# Minibinder replacements against a Desulfotomaculum DUF1801 protein

The target was a DUF1801 domain-containing protein from Desulfotomaculum sp., possibly a single domain of it. Its site comprised one face of a helix, a short loop and an adjoining stretch of strand.

Target sequence: MYTKLIIDTLETLNTFDQIVVQIDQISSELRGRYMIFKARVLLLDGTNLRIYRAWKDGLEVVYNYYWLDQNNQLIIGWDNSHEVKGISTSPHHKHMGKQNIRVASDEITLANILNVIRDKILKS

Starting binder, 86 residues: MKIIKSNTATITRPASEEYLQVVPLQYDATDDGPFIRSMELAEGPADADPADYSRRPLPNDAPLPEDMQAIVDKITEISKKYLLRR

This is the structural model for those sequences.
Amino acid sequence: MYTKLIIDTLETLNTFDQIVVQIDQISSELRGRYMIFKARVLLLDGTNLRIYRAWKDGLEVVYNYYWLDQNNQLIIGWDNSHEVKGISTSPHHKHMGKQNIRVASDEITLANILNVIRDKILKS
Amino acid sequence: MKIIKSNTATITRPASEEYLQVVPLQYDATDDGPFIRSMELAEGPADADPADYSRRPLPNDAPLPEDMQAIVDKITEISKKYLLRR
């Protein structure tokens, strides 16, 4: 069960090889009924993406996808780890810019956020 | 679920939940490329607190369960792809 989830995560990253330079700091950990996956993705423009995914009983319960500049300052962070009042997609939200402004997010899958990142990298 | 038997431990307890954890590797930038080098066997009863499980490192040449080997092989495949693109 968790083997497929981890491999699917890695395959999703592999489909974005146009912008991926390196995937490292890969770890997975079983904590009771939770499986946790982490990775760092170095991107073509020198930015990086920090990935955290957690599943309970095969269902994704937590994700954090934090896109950082070359100084590890936040560009966009996508997560569902807590409720955010006044946001229609709560608990799904994203953090915008260095001021960490929280806004609604419809990008809830790894592929969605990678599409956003790819478009921004390739159009700049 | 897959089981890797330890050569240094004789199991004298009833069968219990066993699992393999894959932890981050440290990569040397000049090495043959990124792959999983750090693995642990965690073992304990299914109803025990995971914090109480016994944990021991596995040697790099330890045989892995098929599903764990598939994860290692996939990580190795993907990492080599990006290394060769340089």

All structures and outcomes here were computational predictions, judged at the binding interface and never measured. Each candidate carried replacements in the binder and was compared with the current lead, initially the starting design.

## The binder's helix and second strand

The first candidate was Gln21→Tyr + Pro24→Thr + Ile78→Trp. Ile78 had rested on target Leu10 and Asn14, while the other two only grazed the target strand. The binder was predicted to perform like the current lead, which was kept. Tyr21 and Thr24 made no lasting contact. In a shifted pose, Trp78 reached target Asn14, Val20 and Ile23, but binder Tyr82 lost the latter two, suggesting that one ring had merely displaced another.

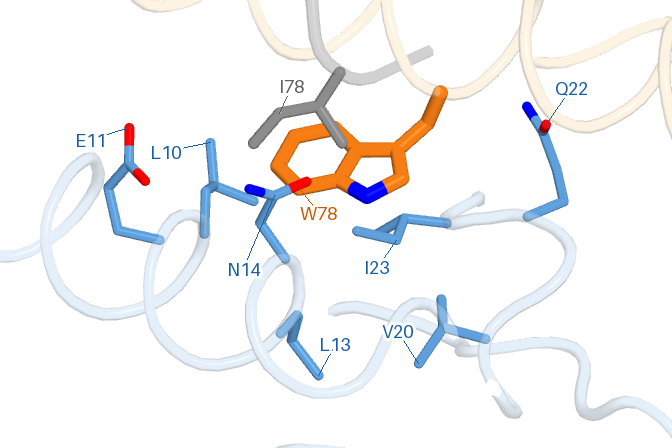
Ile78→Trp near target Leu10, Asn14, Val20 and Ile23, with the old side chain gray, the new one orange and target residues blue. Dashes in these pictures mark polar contacts in a single prediction; the description keeps to bonds found in a majority of the models.

Ala70→Trp + Ile71→Gln changed an alanine that brushed target Ile7 and an isoleucine lying on target Thr3 and Ile6. No effect on affinity was expected. The pose moved, with Trp70 covering target Ile7 and Gln71 meeting Thr3, Lys4 and Ile7. Binder Lys74 and Ile75 lost hydrophobic contacts, perhaps cancelling the gain.

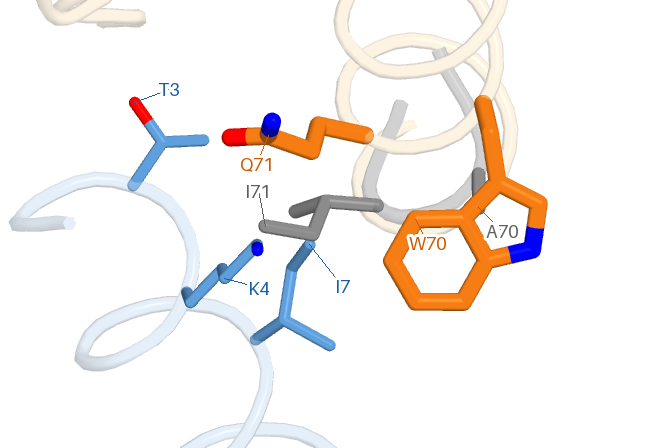
Ala70→Trp and Ile71→Gln beside target Thr3, Lys4 and Ile7, with the old binder overlaid on the new pose.

Next came Tyr19→Lys + Pro24→Ser + Ser38→Gly. Tyr19 had leaned on target Leu30, Pro24 had skimmed Ser27, and Ser38 had no regular partner. With these changes, binding was predicted to be comparable. Lys19 and Gly38 stayed clear, while Ser24 met target Glu29. New backbone hydrogen bonds to target Ile26 and Ser28 may have offset the lost tyrosine contact.

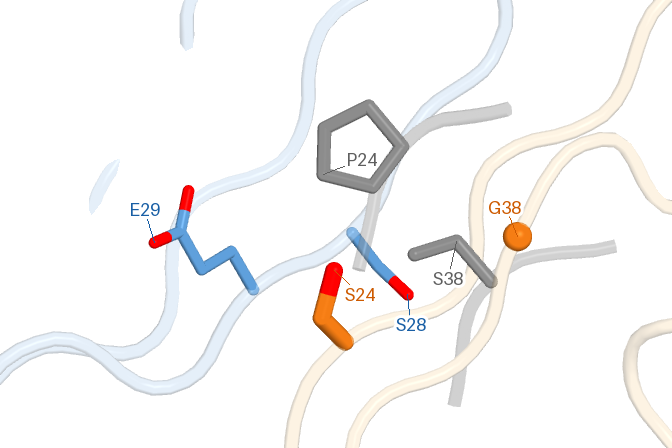
Pro24→Ser and Ser38→Gly with target Ser28 and Glu29, the old binder overlaid on the new pose.

In Tyr27→Asp + Asp67→His + Lys74→Phe, Tyr27 had been marginally near target Asp24 and Gln25, and Asp67 had touched Thr3. Lys74 had lain across target Ile7, Leu10 and Glu11, forming a salt bridge with the glutamate. The candidate was predicted to underperform the current lead and could not be placed reliably. Phenylalanine cannot form that bridge, one plausible cause.

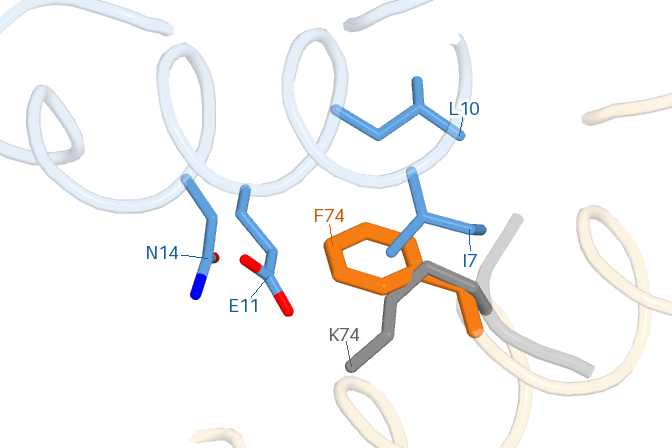
Lys74→Phe with target Ile7, Leu10, Glu11 and Asn14.

Val22→Thr + Ile75→Lys + Ser79→Asn altered a valine at the fringe of target Ser28 and Glu29, an isoleucine against target Ile26, and a serine without steady contacts. The expected effect on affinity was detrimental. No dependable pose emerged, possibly because lysine brought a charge into a hydrophobic contact.

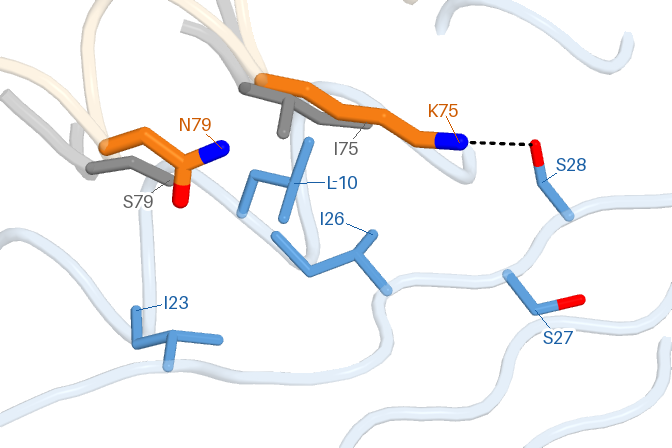
Ile75→Lys and Ser79→Asn near target Leu10, Ile23 and Ile26.

## The helix ends and the target loop

Tyr19→Arg + Lys81→Asn + Tyr82→Ala followed. Tyr19 had contacted target Leu30, Lys81 had hydrogen-bonded to Asn14 and paired with Asp17, and Tyr82 had covered Val20, Val21 and Ile23. Binding was expected to be poorer, and the pose was uncertain. Losing both a salt bridge and a large ring may have unseated this end of the helix.

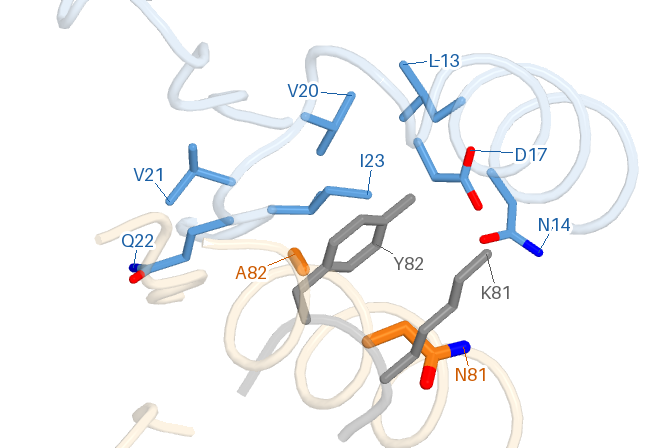
Lys81→Asn and Tyr82→Ala near target Asn14, Asp17, Val20 and Ile23, overlaid on the earlier pose.

Asp67→Phe + Ile71→Leu + Tyr82→Glu changed the contacts with target Thr3 and Ile6 at one end and Val20, Val21 and Ile23 at the other. The candidate ranked below the current lead in the prediction, without a credible pose. Glutamate seemed ill suited to a hydrophobic patch beside acidic target Asp17, though its effect was not isolated.

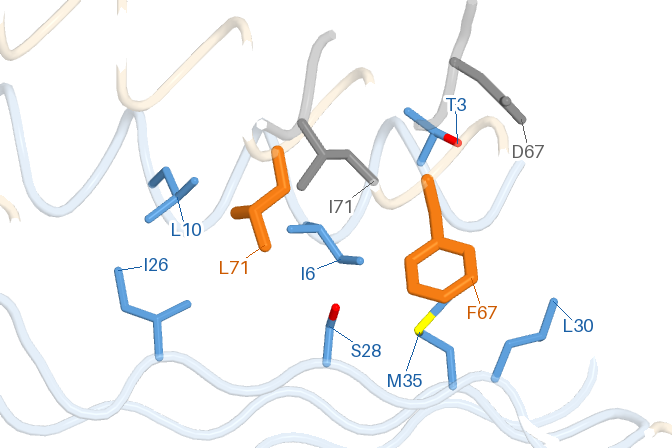
Asp67→Phe and Ile71→Leu near target Thr3, Ile6, Leu10 and Ile26.

Tyr19→Arg + Asp67→Ser + Tyr82→Phe revisited the residues facing target Leu30, Thr3 and the Val20 patch, respectively. No change in affinity was expected. Arg19 lost contact, Ser67 still touched target Thr3, and Phe82 covered Asp17, Val20, Val21 and Ile23. The ring at binder position 82 apparently mattered more than its hydroxyl.

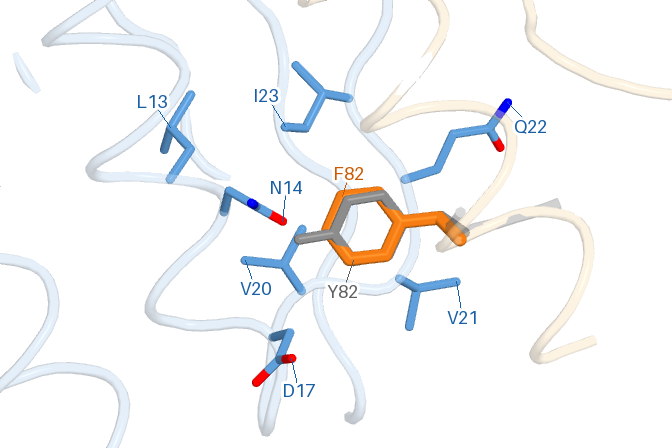
Tyr82→Phe among target Asp17, Val20, Val21 and Ile23.

## The binder along the target helix

Asp67→Glu + Ile71→Tyr + Lys74→Phe replaced the residues running along target Thr3, Ile6, Ile7, Leu10 and Glu11. This candidate was predicted to bind less well, and its placement was unresolved. As in the earlier Phe74 candidate, the missing salt bridge to target Glu11 was a reasonable suspect.

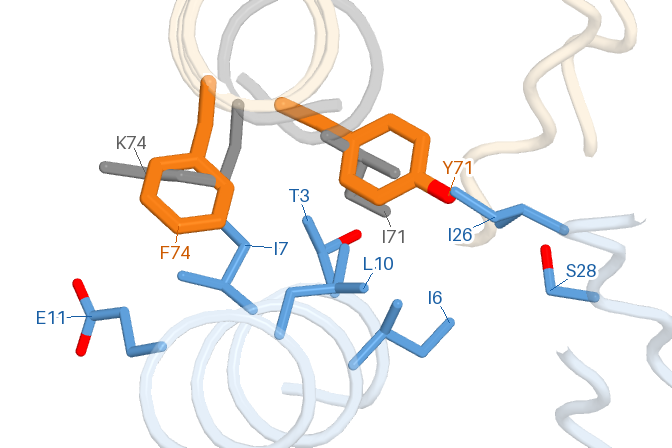
Ile71→Tyr and Lys74→Phe along target Thr3, Ile6, Ile7, Leu10 and Glu11.

Pro24→Phe + Ile71→Tyr exchanged the proline near target Ser27 and the isoleucine on Thr3 and Ile6. The binder was predicted to outperform the current lead and took its place, carrying both replacements forward. Phe24 had no stable partner. In a shifted pose, Tyr71 added target Ile7 and a hydrogen bond to Ser28. Spanning the target's helix and strand may have helped, although neither replacement was tested alone.

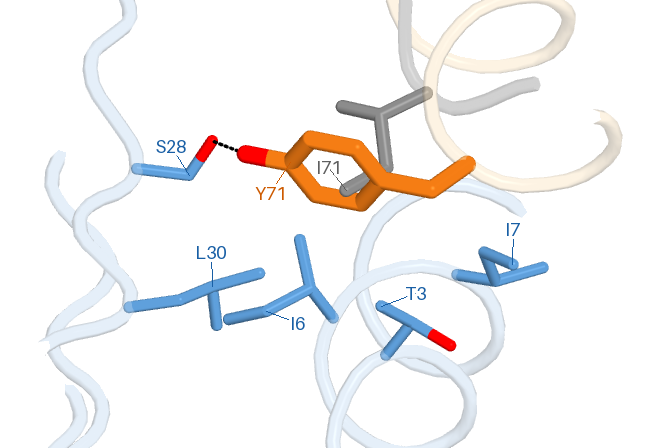
Ile71→Tyr between target Thr3, Ile6, Ile7 and Ser28.

## The first strand and the helix face

Thr10→Phe + Asp67→Tyr + Tyr82→Asn came next. In the current lead, Thr10 touched target Leu30, the Asp67 backbone bonded to Thr3, and Tyr82 lay on Val20 and Ile23 while hydrogen-bonding to Asn14 and the Ile23 backbone. The predicted effect on affinity was strongly detrimental, with no trustworthy pose. Asparagine probably could not cover the patch as a ring had.

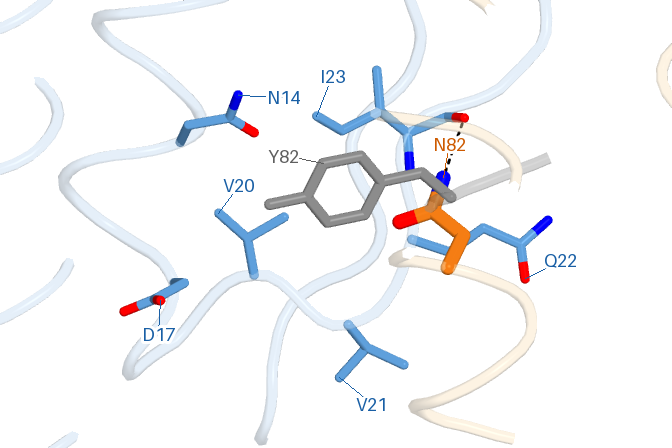
Tyr82→Asn near target Asn14, Asp17, Val20 and Ile23.

Thr10→Val + Ile75→Tyr + Tyr82→His changed the same threonine and tyrosine, plus the isoleucine now resting on target Leu10. Binding was expected to be much poorer, and no pose was convincing. Histidine may have been too small and polar for the patch, or Tyr75 too bulky for its space.

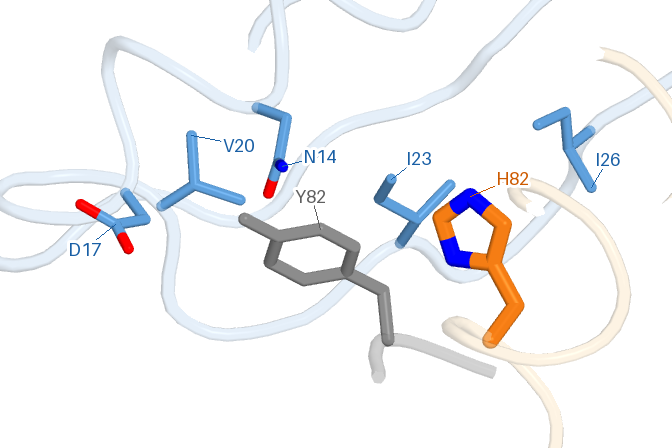
Tyr82→His near target Asn14, Asp17, Val20 and Ile23, overlaid on the earlier pose.

In Pro57→Asp + Gln69→Lys + Tyr71→Ile, only Tyr71 had held the target, at Thr3, Ile6, Ile7 and Ser28. The candidate was predicted to outperform the current lead by a wide margin and succeeded it, with all three replacements retained. Asp57 and Lys69 made no steady contact, and Ile71 returned to target Thr3 and Ile6. The pose shifted, bringing binder Ser6 and Asn7 into hydrogen bonds with target Gln22 and the Ile23 backbone. Closer seating of the first strand may explain the gain, and the tyrosine's bond to target Ser28 was evidently dispensable.

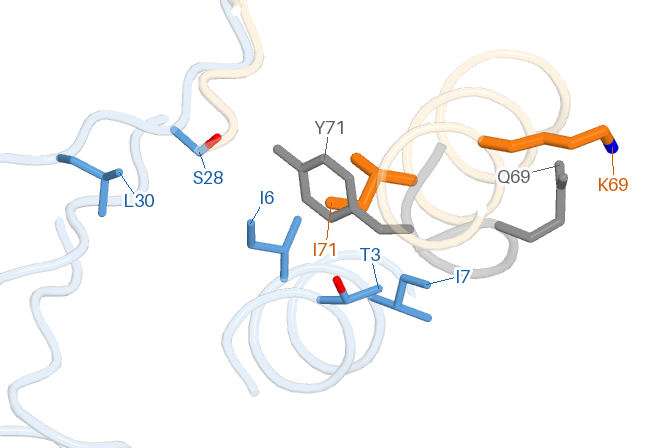
Gln69→Lys and Tyr71→Ile with target Thr3, Ile6, Ile7 and Ser28.

## The periphery and the target's strand edge

Glu17→Asp + Phe24→Ser + Pro34→Lys involved binder residues with no lasting target contact. The expected effect on affinity was beneficial, and this candidate became the current lead. The new side chains also stayed off the target, and binder Asn7 lost its bond to target Gln22, so the contacts did not explain the gain.

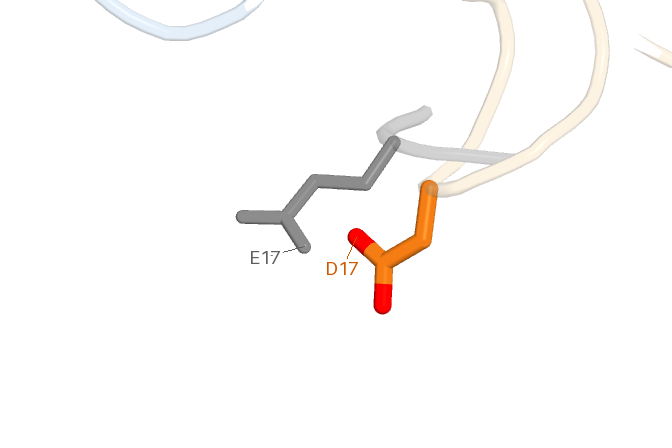
Binder Glu17→Asp, with the old binder overlaid on the new pose and no target residue close enough to draw.

Ile71→Arg + Glu77→Asp + Leu83→Phe changed the isoleucine on target Thr3 and Ile6, a glutamate near like-charged target Glu11, and a leucine against target Gln22. Binding was predicted to be far poorer. Asp77 withdrew from the target, Phe83 bonded to target Gln22 through its backbone, and Arg71 traded target Ile6 for Ile7. Binder Ser6 and Thr8 lost hydrogen bonds to target Gln22 and Asp24, which may have outweighed any relief of repulsion.

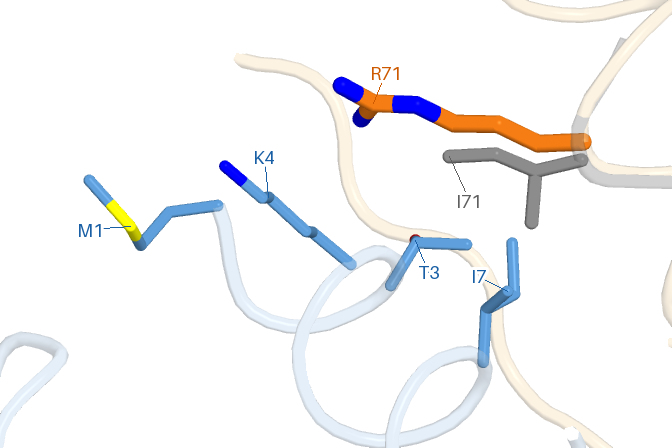
Ile71→Arg near target Thr3, Lys4 and Ile7, with the old binder overlaid on the new pose.

In Ala9→Ser + Ile71→Arg + Arg85→Trp, Ala9 had sat on target Ile26, Ile71 on Thr3 and Ile6, and Arg85 had hydrogen-bonded to the backbone of target Asp17 and Val20. The binder was predicted to fall far short of the current lead. Ser9 scarcely reached target Ile26, Arg71 again left Ile6, and Trp85 lay on Val21 and Leu42 without the arginine's bonds. Binder Ser6 and Thr8 again lost hydrogen bonds, suggesting that the shifted pose loosened the strand pairing.

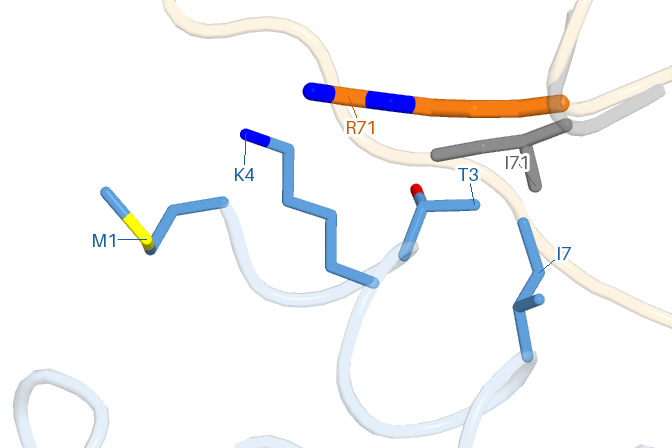
Ile71→Arg beside target Met1, Thr3, Lys4 and Ile7, with the old binder overlaid on the new pose.

Thr12→Asn + Lys74→Tyr + Leu83→Asn altered the bridge to target Glu11, the contact with Gln22, and a threonine that touched target Glu29 and paired its backbone with Ser28 and Leu30. The computed effect on affinity was severely detrimental, with no reliable pose. A ring again could not supply lysine's charge, and asparagine, which favors strands less than threonine, may have added to the cost.

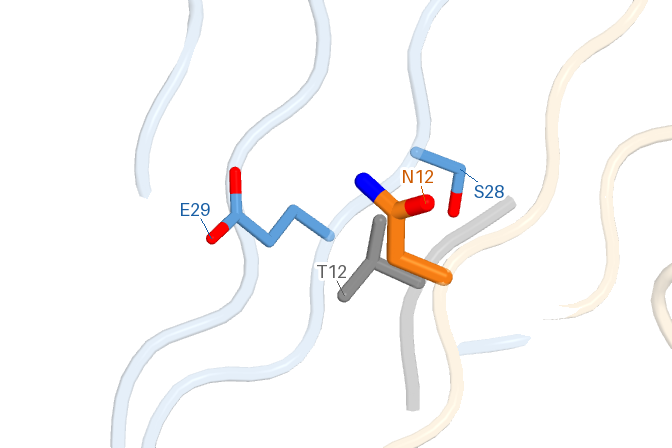
Thr12→Asn beside target Ser28 and Glu29, overlaid on the earlier pose.

Ala9→Tyr + Arg13→Met replaced the alanine on target Ile26 and an arginine that grazed target Leu30. Much weaker binding was predicted. Met13 only brushed target Thr3, while Tyr9 kept Ile26 and bonded to the Ile23 backbone. However, binder Thr8 lost its hydrogen bonds to target Asp24, Gln25 and Ile26, as though the larger ring had pried the strands apart.

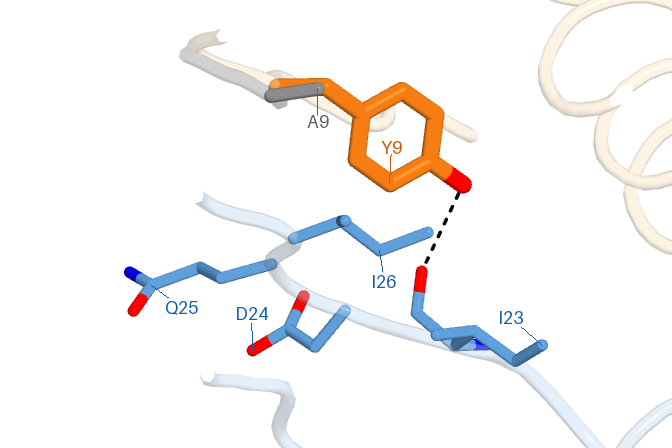
Ala9→Tyr against target Ile23, Asp24, Gln25 and Ile26.

## What the target wants from a binder

The best design was the lead produced by Glu17→Asp + Phe24→Ser + Pro34→Lys, which also retained Pro57→Asp + Gln69→Lys. It was predicted to bind far better than the start, with a confidently modelled interface. None of these replacements steadily touched the target, so their influence was presumably indirect.

Final sequence: MKIIKSNTATITRPASDEYLQVVSLQYDATDDGKFIRSMELAEGPADADPADYSRRDLPNDAPLPEDMKAIVDKITEISKKYLLRR

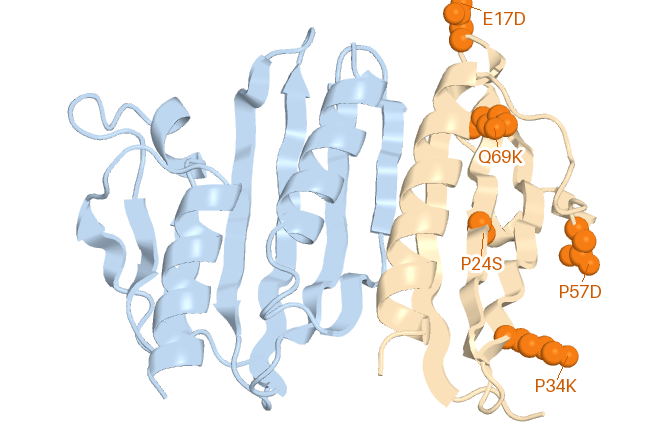
The final complex, with the target pale blue, the binder pale orange and side chains differing from the start as orange spheres.

The predictions favored a binder strand paired along the target's strand edge, chiefly through the backbones of binder Thr8, Thr10 and Thr12 with target Gln25, Ile26, Ser28 and Leu30. Small, nonpolar binder Ala9 suited target Ile26.

On the binder helix, they favored isoleucines at 71, 75 and 78 against target Ile6, Ile26 and Leu10, respectively, although 71 and 78 tolerated some alternatives. Position 82 suited tyrosine or phenylalanine over target Val20, Val21 and Ile23. Binder Lys74 and Lys81 supplied positive charges for target Glu11 and Asp17, and Arg85 donated hydrogen bonds to the target loop's backbone.

The predictions argued against rings at binder position 74, small or polar substitutes at 82, lysine or tyrosine at 75, arginine at 71, and serine or tyrosine at 9. Because replacements always came in groups, each of these preferences remained an inference.